The target is an S24 family peptidase from Gammaproteobacteria.

Target sequence: MPILSYVQAGQWREMCEQATAFDGSLEYVAAGVSVGSCAFGLWVRGNSMEPDFKEGDLLIVDPDEAPKAGDFVIAKNGSEEATFKKYRSRGEYDDGRPRFELVPLNDDHETLSTDQTHIAIIGVVVEHRRILKRG

Starting nanobody (VHH), numbered sequentially along the chain: QVQLVESGGGLVRPGGSLRLSCAASGSISGFYSMGWYRQAPGKQRELVARINVFGKTNYADSVKGRFTISRDNAKNAVYLQMNSLKPEDTAVYYCNAIDAYDIDLIYWGQGTQVTVSS

All structures here were computed, and every effect on binding is a prediction rather than a measurement.

## Design 1: Asp104Asn

The Asp104Asn swap in CDR3 outperformed the starting nanobody in silico. The aspartate had formed a salt bridge with target Arg97, and had both hydrogen-bonded to and rested against target His118. Asparagine kept the His118 contacts and met Arg97 through a hydrogen bond instead. A neutral amide of similar shape apparently served both partners, although the contacts did not explain why giving up the charge helped. This design became the baseline.

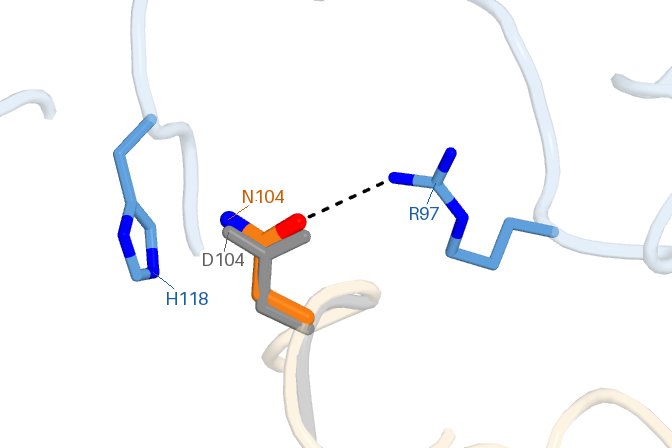
Asp104Asn beside target Arg97 and His118, with the old side chain in gray, the new one in orange and target residues in blue. Only one of the repeated predictions is pictured each time, with dashes for its possible hydrogen bonds; the text goes by what most predictions agree on, which may be fewer bonds.

## Design 2: Ile98Glu

Ile98Glu, also in CDR3, ranked far lower than the baseline. Isoleucine had lain against target Gly96 and Arg97, whereas the glutamate variant could not be placed reliably on the target. An acid might seem a natural partner for arginine, but this spot probably called for nonpolar packing, and a carboxylate is costly to strip of water. Ile98 stayed.

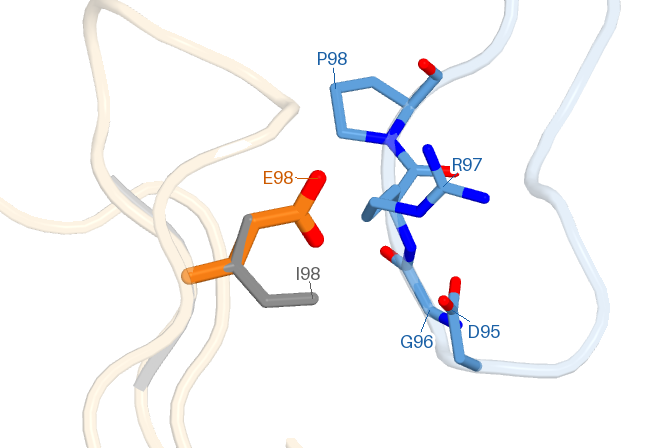
Ile98Glu laid onto the baseline pose, with target Asp95, Gly96, Arg97 and Pro98.

## Design 3: Asp102His

The CDR3 swap Asp102His was predicted to diminish binding. Aspartate had made a hydrogen bond to target His118 while touching both that residue and Ala120. With histidine the modeled complex was uncertain, so no new contacts could be assigned. The bulkier ring may have been a poorer partner for the target's own histidine, and the swap was dropped.

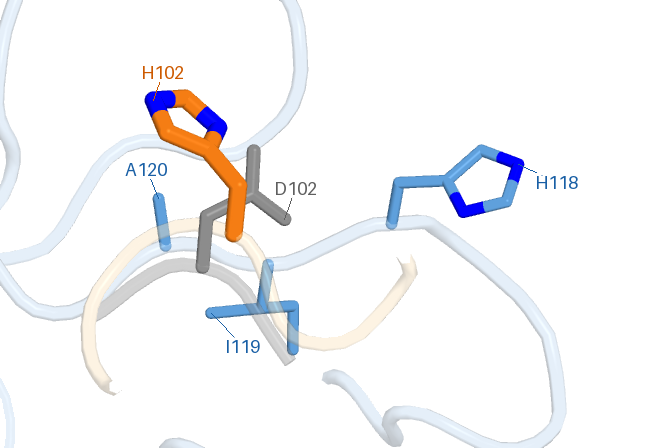
Asp102His with target His118, Ile119 and Ala120.

## Design 4: Ser29Gly/Arg50Lys

Ser29Gly/Arg50Lys, spanning CDR1 and CDR2, underperformed by a wide margin in silico. In the baseline, binder Ser29 had hydrogen-bonded to target Glu17, while binder Arg50 had bonded to the backbone of target Asp94 and Asp95 and leaned on Gly96. No dependable binding geometry emerged for the variant.

Lysine keeps the positive charge but lacks arginine's flat array of hydrogen-bond donors, and glycine removes a hydroxyl while loosening the loop. Either change could have been responsible, and neither was kept.

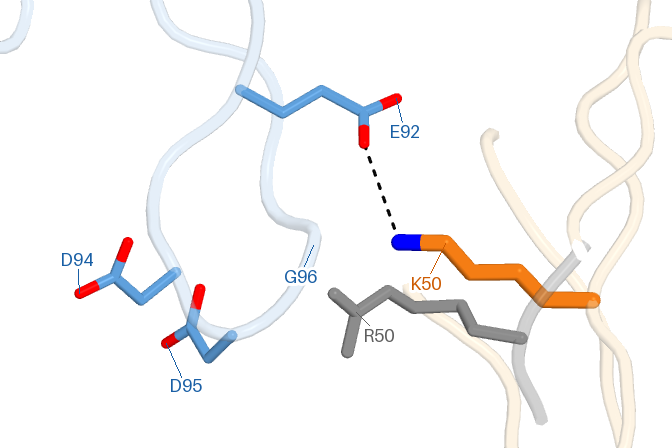
Arg50Lys with target Glu92, Asp94, Asp95 and Gly96.

## Design 5: Ser33Glu/Arg50Glu

A large loss of binding was predicted for Ser33Glu/Arg50Glu. Ser33 in CDR1 had only grazed target Gly96, the residue against which binder Arg50 lay as it bonded to the neighboring backbone. The variant's position on the target was unresolved. Plausibly, it suffered both from losing arginine's donors and from bringing two carboxylates toward the target's acidic Glu92, Asp94 and Asp95. The share due to each swap could not be separated, and the baseline stood.

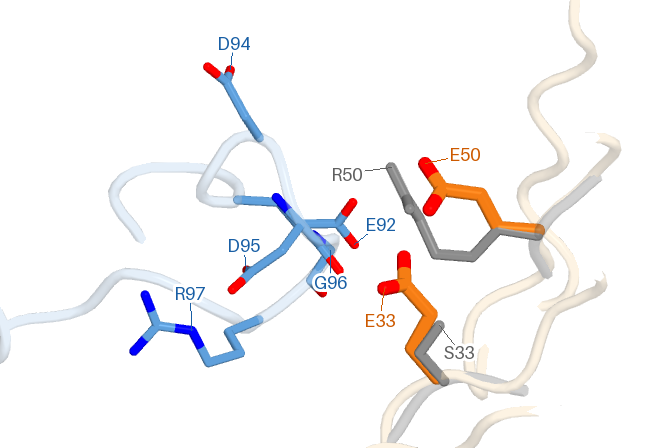
Ser33Glu/Arg50Glu laid onto the baseline pose, with target Glu92 and Asp94 through Arg97.

## Design 6: Tyr32His

With Tyr32His in CDR1, the design ranked lower. Tyrosine had done two jobs, hydrogen-bonding to target Glu92 and packing against Glu92 and Pro98. The histidine variant gave no trustworthy model of the complex. Histidine is also aromatic and can donate a hydrogen bond, but it may have been too short to do both jobs here. Tyr32 was retained.

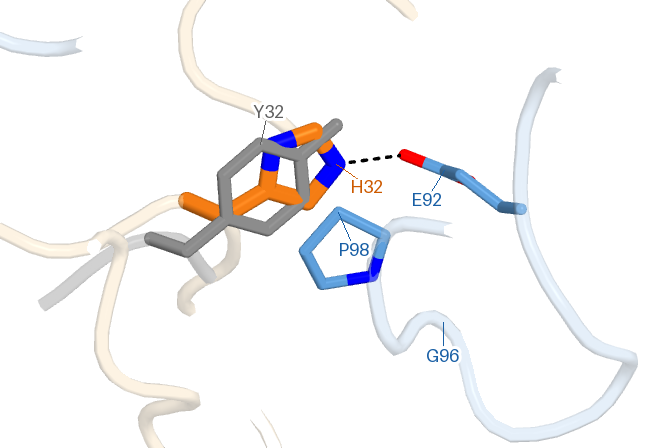
Tyr32His with target Glu92, Gly96 and Pro98.

## Design 7: Ile106Glu

Ile106Glu, late in CDR3, underperformed the baseline in silico and was set aside. Isoleucine had rested on target Arg97, and its replacement left the binding mode in doubt. As at binder position 98, an acid failed to substitute for a hydrophobic neighbor of this arginine. The likely reason is that arginine offers methylene groups and a flat face for packing, in addition to its charge.

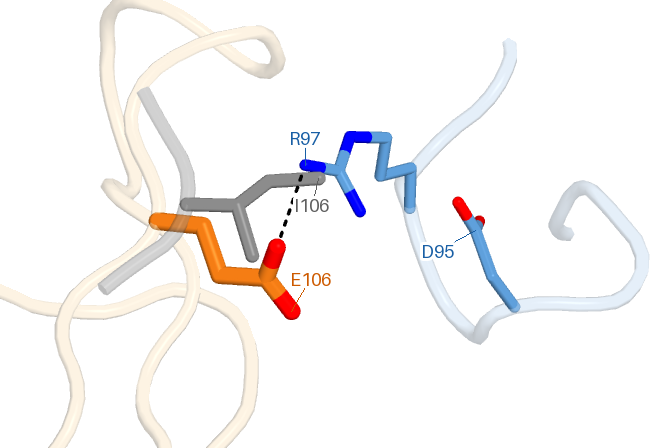
Ile106Glu with target Asp95 and Arg97.

## Design 8: Tyr101Ser

Tyr101Ser, in the middle of CDR3, was predicted to boost binding greatly. Tyrosine had touched target Arg13, Pro63, Ile121 and Ile122, with hydrogen bonds to Arg13 and the Pro63 backbone. Serine gave these up, kept the main-chain hydrogen bond between binder residue 101 and target Ile121, and added a side-chain bond to the Ile121 backbone.

Target Ile121 lies in a strand, and a short hydroxyl side chain is well placed to reinforce backbone pairing at a strand's edge. That close polar fit seems to have been worth more than the ring's broad contact. The design became the new baseline, carrying Ser101 and Asn104.

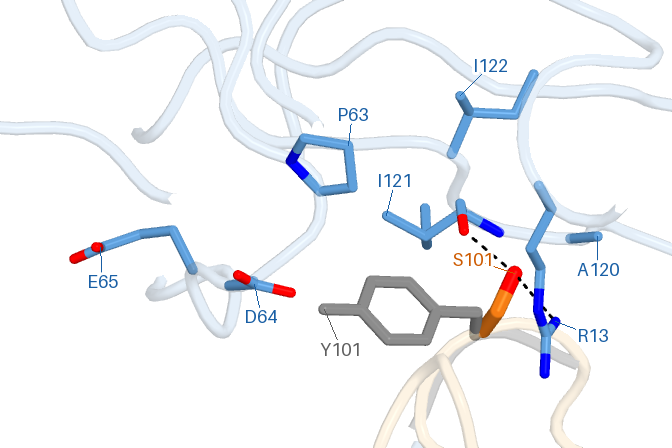
Tyr101Ser with target residues including Arg13, Pro63, Ile121 and Ile122.

## Design 9: Tyr32Gly/Asn104Tyr

The paired swap Tyr32Gly/Asn104Tyr ranked far below the new baseline. It removed the CDR1 side chain that had engaged target Glu92 and Pro98, along with the CDR3 amide that had hydrogen-bonded to target Arg97 and His118. The variant found no convincing placement. A gap at binder position 32, crowding at 104, or both could have accounted for the result, and the pair was discarded.

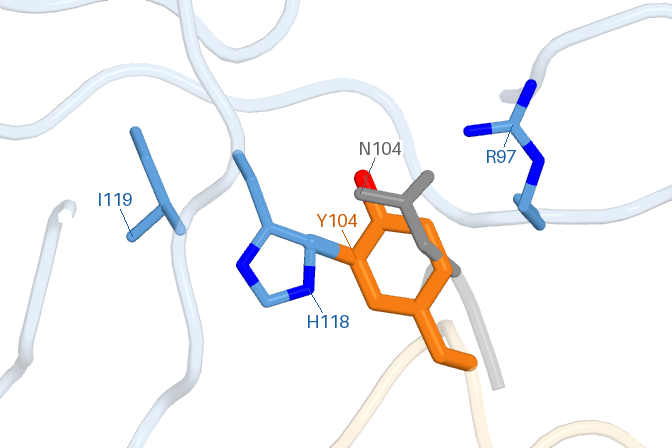
Asn104Tyr with target Arg97, His118 and Ile119.

## Design 10: Ser101Met

Predicted binding diminished with Ser101Met. Methionine preserved the main-chain bond to target Ile121 and packed against Arg13, Pro63, Ile121 and Ile122, much as tyrosine had. However, serine's side-chain bond to the strand disappeared, and elsewhere a salt bridge between binder Lys56 and target Glu92 was lost. The added packing apparently did not repay these polar losses, so Ser101 remained.

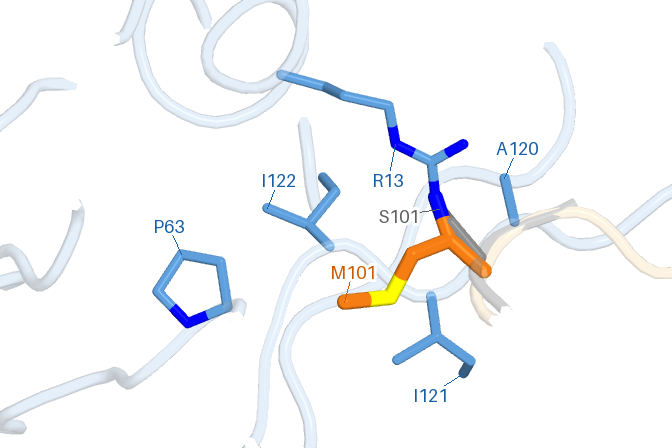
Ser101Met with target Arg13, Pro63, Ala120, Ile121 and Ile122.

## Design 11: Ser29Tyr

In CDR1, Ser29Tyr ranked lower than the baseline. Serine had by this stage made only glancing contact with target Arg13. Tyrosine reached Arg13, Pro63 and Ile122 on the target and hydrogen-bonded to the Ile122 backbone. These gains did not explain the decline, although large side chains at binder position 101 had covered the same patch and also trailed serine. The swap was not carried forward.

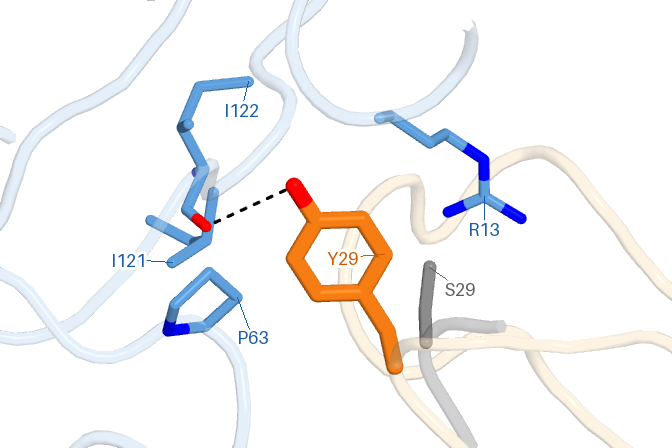
Ser29Tyr with target Arg13, Pro63, Ile121 and Ile122.

## Design 12: Ala100Leu/Ile103Pro

Two CDR3 swaps together, Ala100Leu/Ile103Pro, outperformed the baseline in silico. Alanine had made no consistent contact, whereas the longer leucine reached target Ala66. Proline kept isoleucine's packing against target Arg97 and Pro98 but no longer touched Thr114.

Leucine may have contributed a small hydrophobic contact, and proline, whose ring restricts the backbone, may have steadied the loop. Neither was tried alone, so the gain could be credited only to the pair. Both entered the baseline.

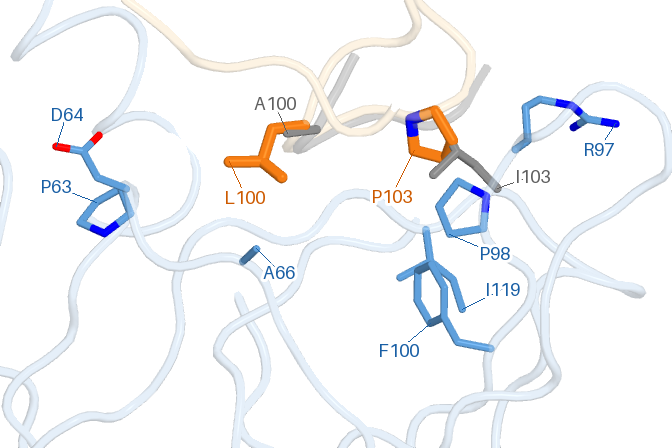
Ala100Leu/Ile103Pro with target residues including Ala66, Arg97 and Pro98.

## Design 13: Ser101Arg

Ser101Arg was predicted to diminish binding. The main-chain bond to target Ile121 survived, and arginine lay against target Arg13, Pro63 and Ile121. It lacked serine's extra bond to the strand, however, and put a positive charge near that of Arg13. Repulsion may have added to the cost, but neutral methionine had also fallen short, which pointed to the lost serine bond as a shared cause. The baseline was unchanged.

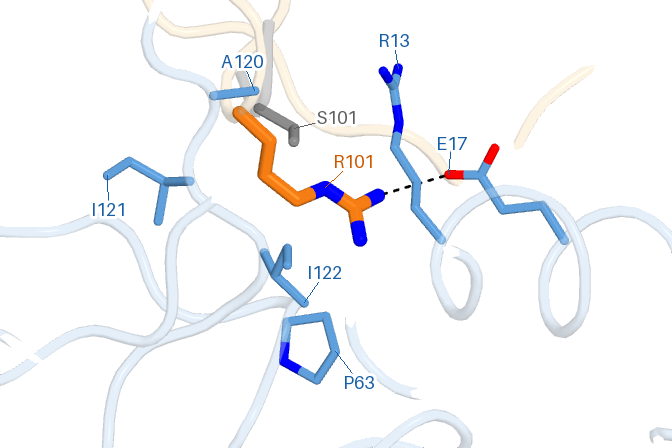
Ser101Arg with target residues including Arg13, Glu17, Pro63 and Ile121.

## Design 14: Ile28His

Ile28His in CDR1 ranked about level with the baseline. Isoleucine had packed against target Glu17, while histidine only brushed Arg13 and Glu17. Loosening this contact made little difference, suggesting that binder position 28 contributed little to the interface. Ile28 was kept.

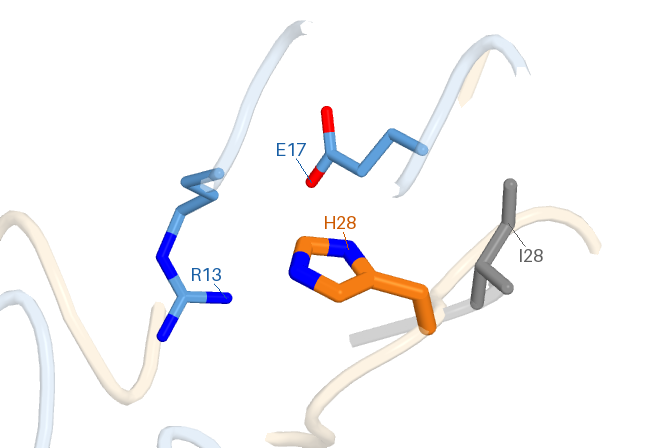
Ile28His with target Arg13 and Glu17.

## Design 15: Ser101Tyr

Ser101Tyr, which restored the starting residue, underperformed in silico. Tyrosine maintained the main-chain pairing with target Ile121, packed against Arg13 and Ile121, and bonded to the Pro63 backbone. Once more, such contacts did not appear to make up for serine's side-chain bond to Ile121. The preference for serine thus held with binder Leu100 and Pro103 in place, and the reversal was rejected.

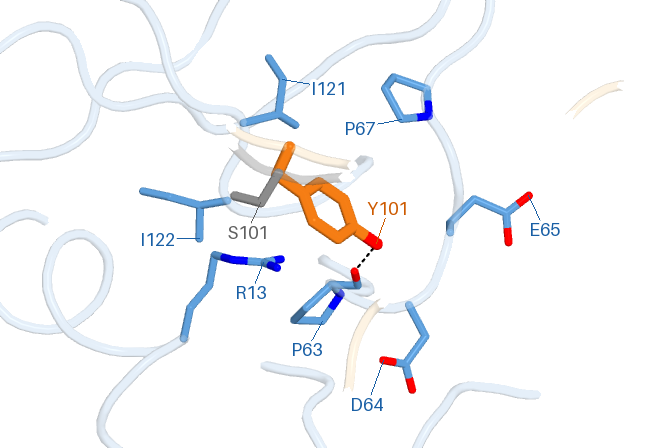
Ser101Tyr with target residues including Arg13, Pro63, Ile121 and Ile122.

## The resulting nanobody

The best design overall was design 12, which differed from the start by Ala100Leu/Tyr101Ser/Ile103Pro/Asp104Asn, all in CDR3. It ranked far higher than the starting nanobody, and its interface was predicted with confidence.

Final sequence: QVQLVESGGGLVRPGGSLRLSCAASGSISGFYSMGWYRQAPGKQRELVARINVFGKTNYADSVKGRFTISRDNAKNAVYLQMNSLKPEDTAVYYCNAIDLSDPNLIYWGQGTQVTVSS

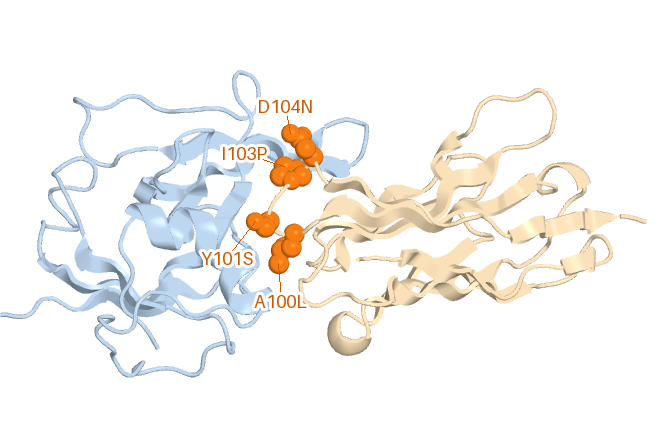
The whole final complex, with the target in pale blue, the binder in pale orange and side chains that differ from the start as orange spheres.

## What the target wanted

The predictions favored a CDR3 that paired with the target strand at Ile121 through a small hydroxyl residue at binder position 101, where serine outranked tyrosine, methionine and arginine. Nearby, they favored compact polar residues, with binder Asp102 by target Ala120 and binder Asn104 bonded to target His118. Around target Arg97 they favored nonpolar packing, supplied by binder Ile98, Pro103 and Ile106. Binder Leu100, against target Ala66, was favored jointly with Pro103.

Outside CDR3, the preferred design met target Glu92 with hydrogen bonds from binder Tyr32 and Asn52 and a salt bridge from Lys56. Binder Arg50 held the backbone of target Asp94, while binder Val53 and Phe54 covered target Ala66, with Phe54 also reaching Lys68. Of these binder positions, only 32 and 50 were varied, the latter never alone.

The predictions argued against acids in place of the isoleucines beside target Arg97, against histidine at binder position 102, and against replacing binder Tyr32 or, less certainly, Arg50. They also disfavored filling the target's Arg13 and Pro63 patch with large side chains from binder position 29 or 101, where serine ranked higher despite touching less of the target.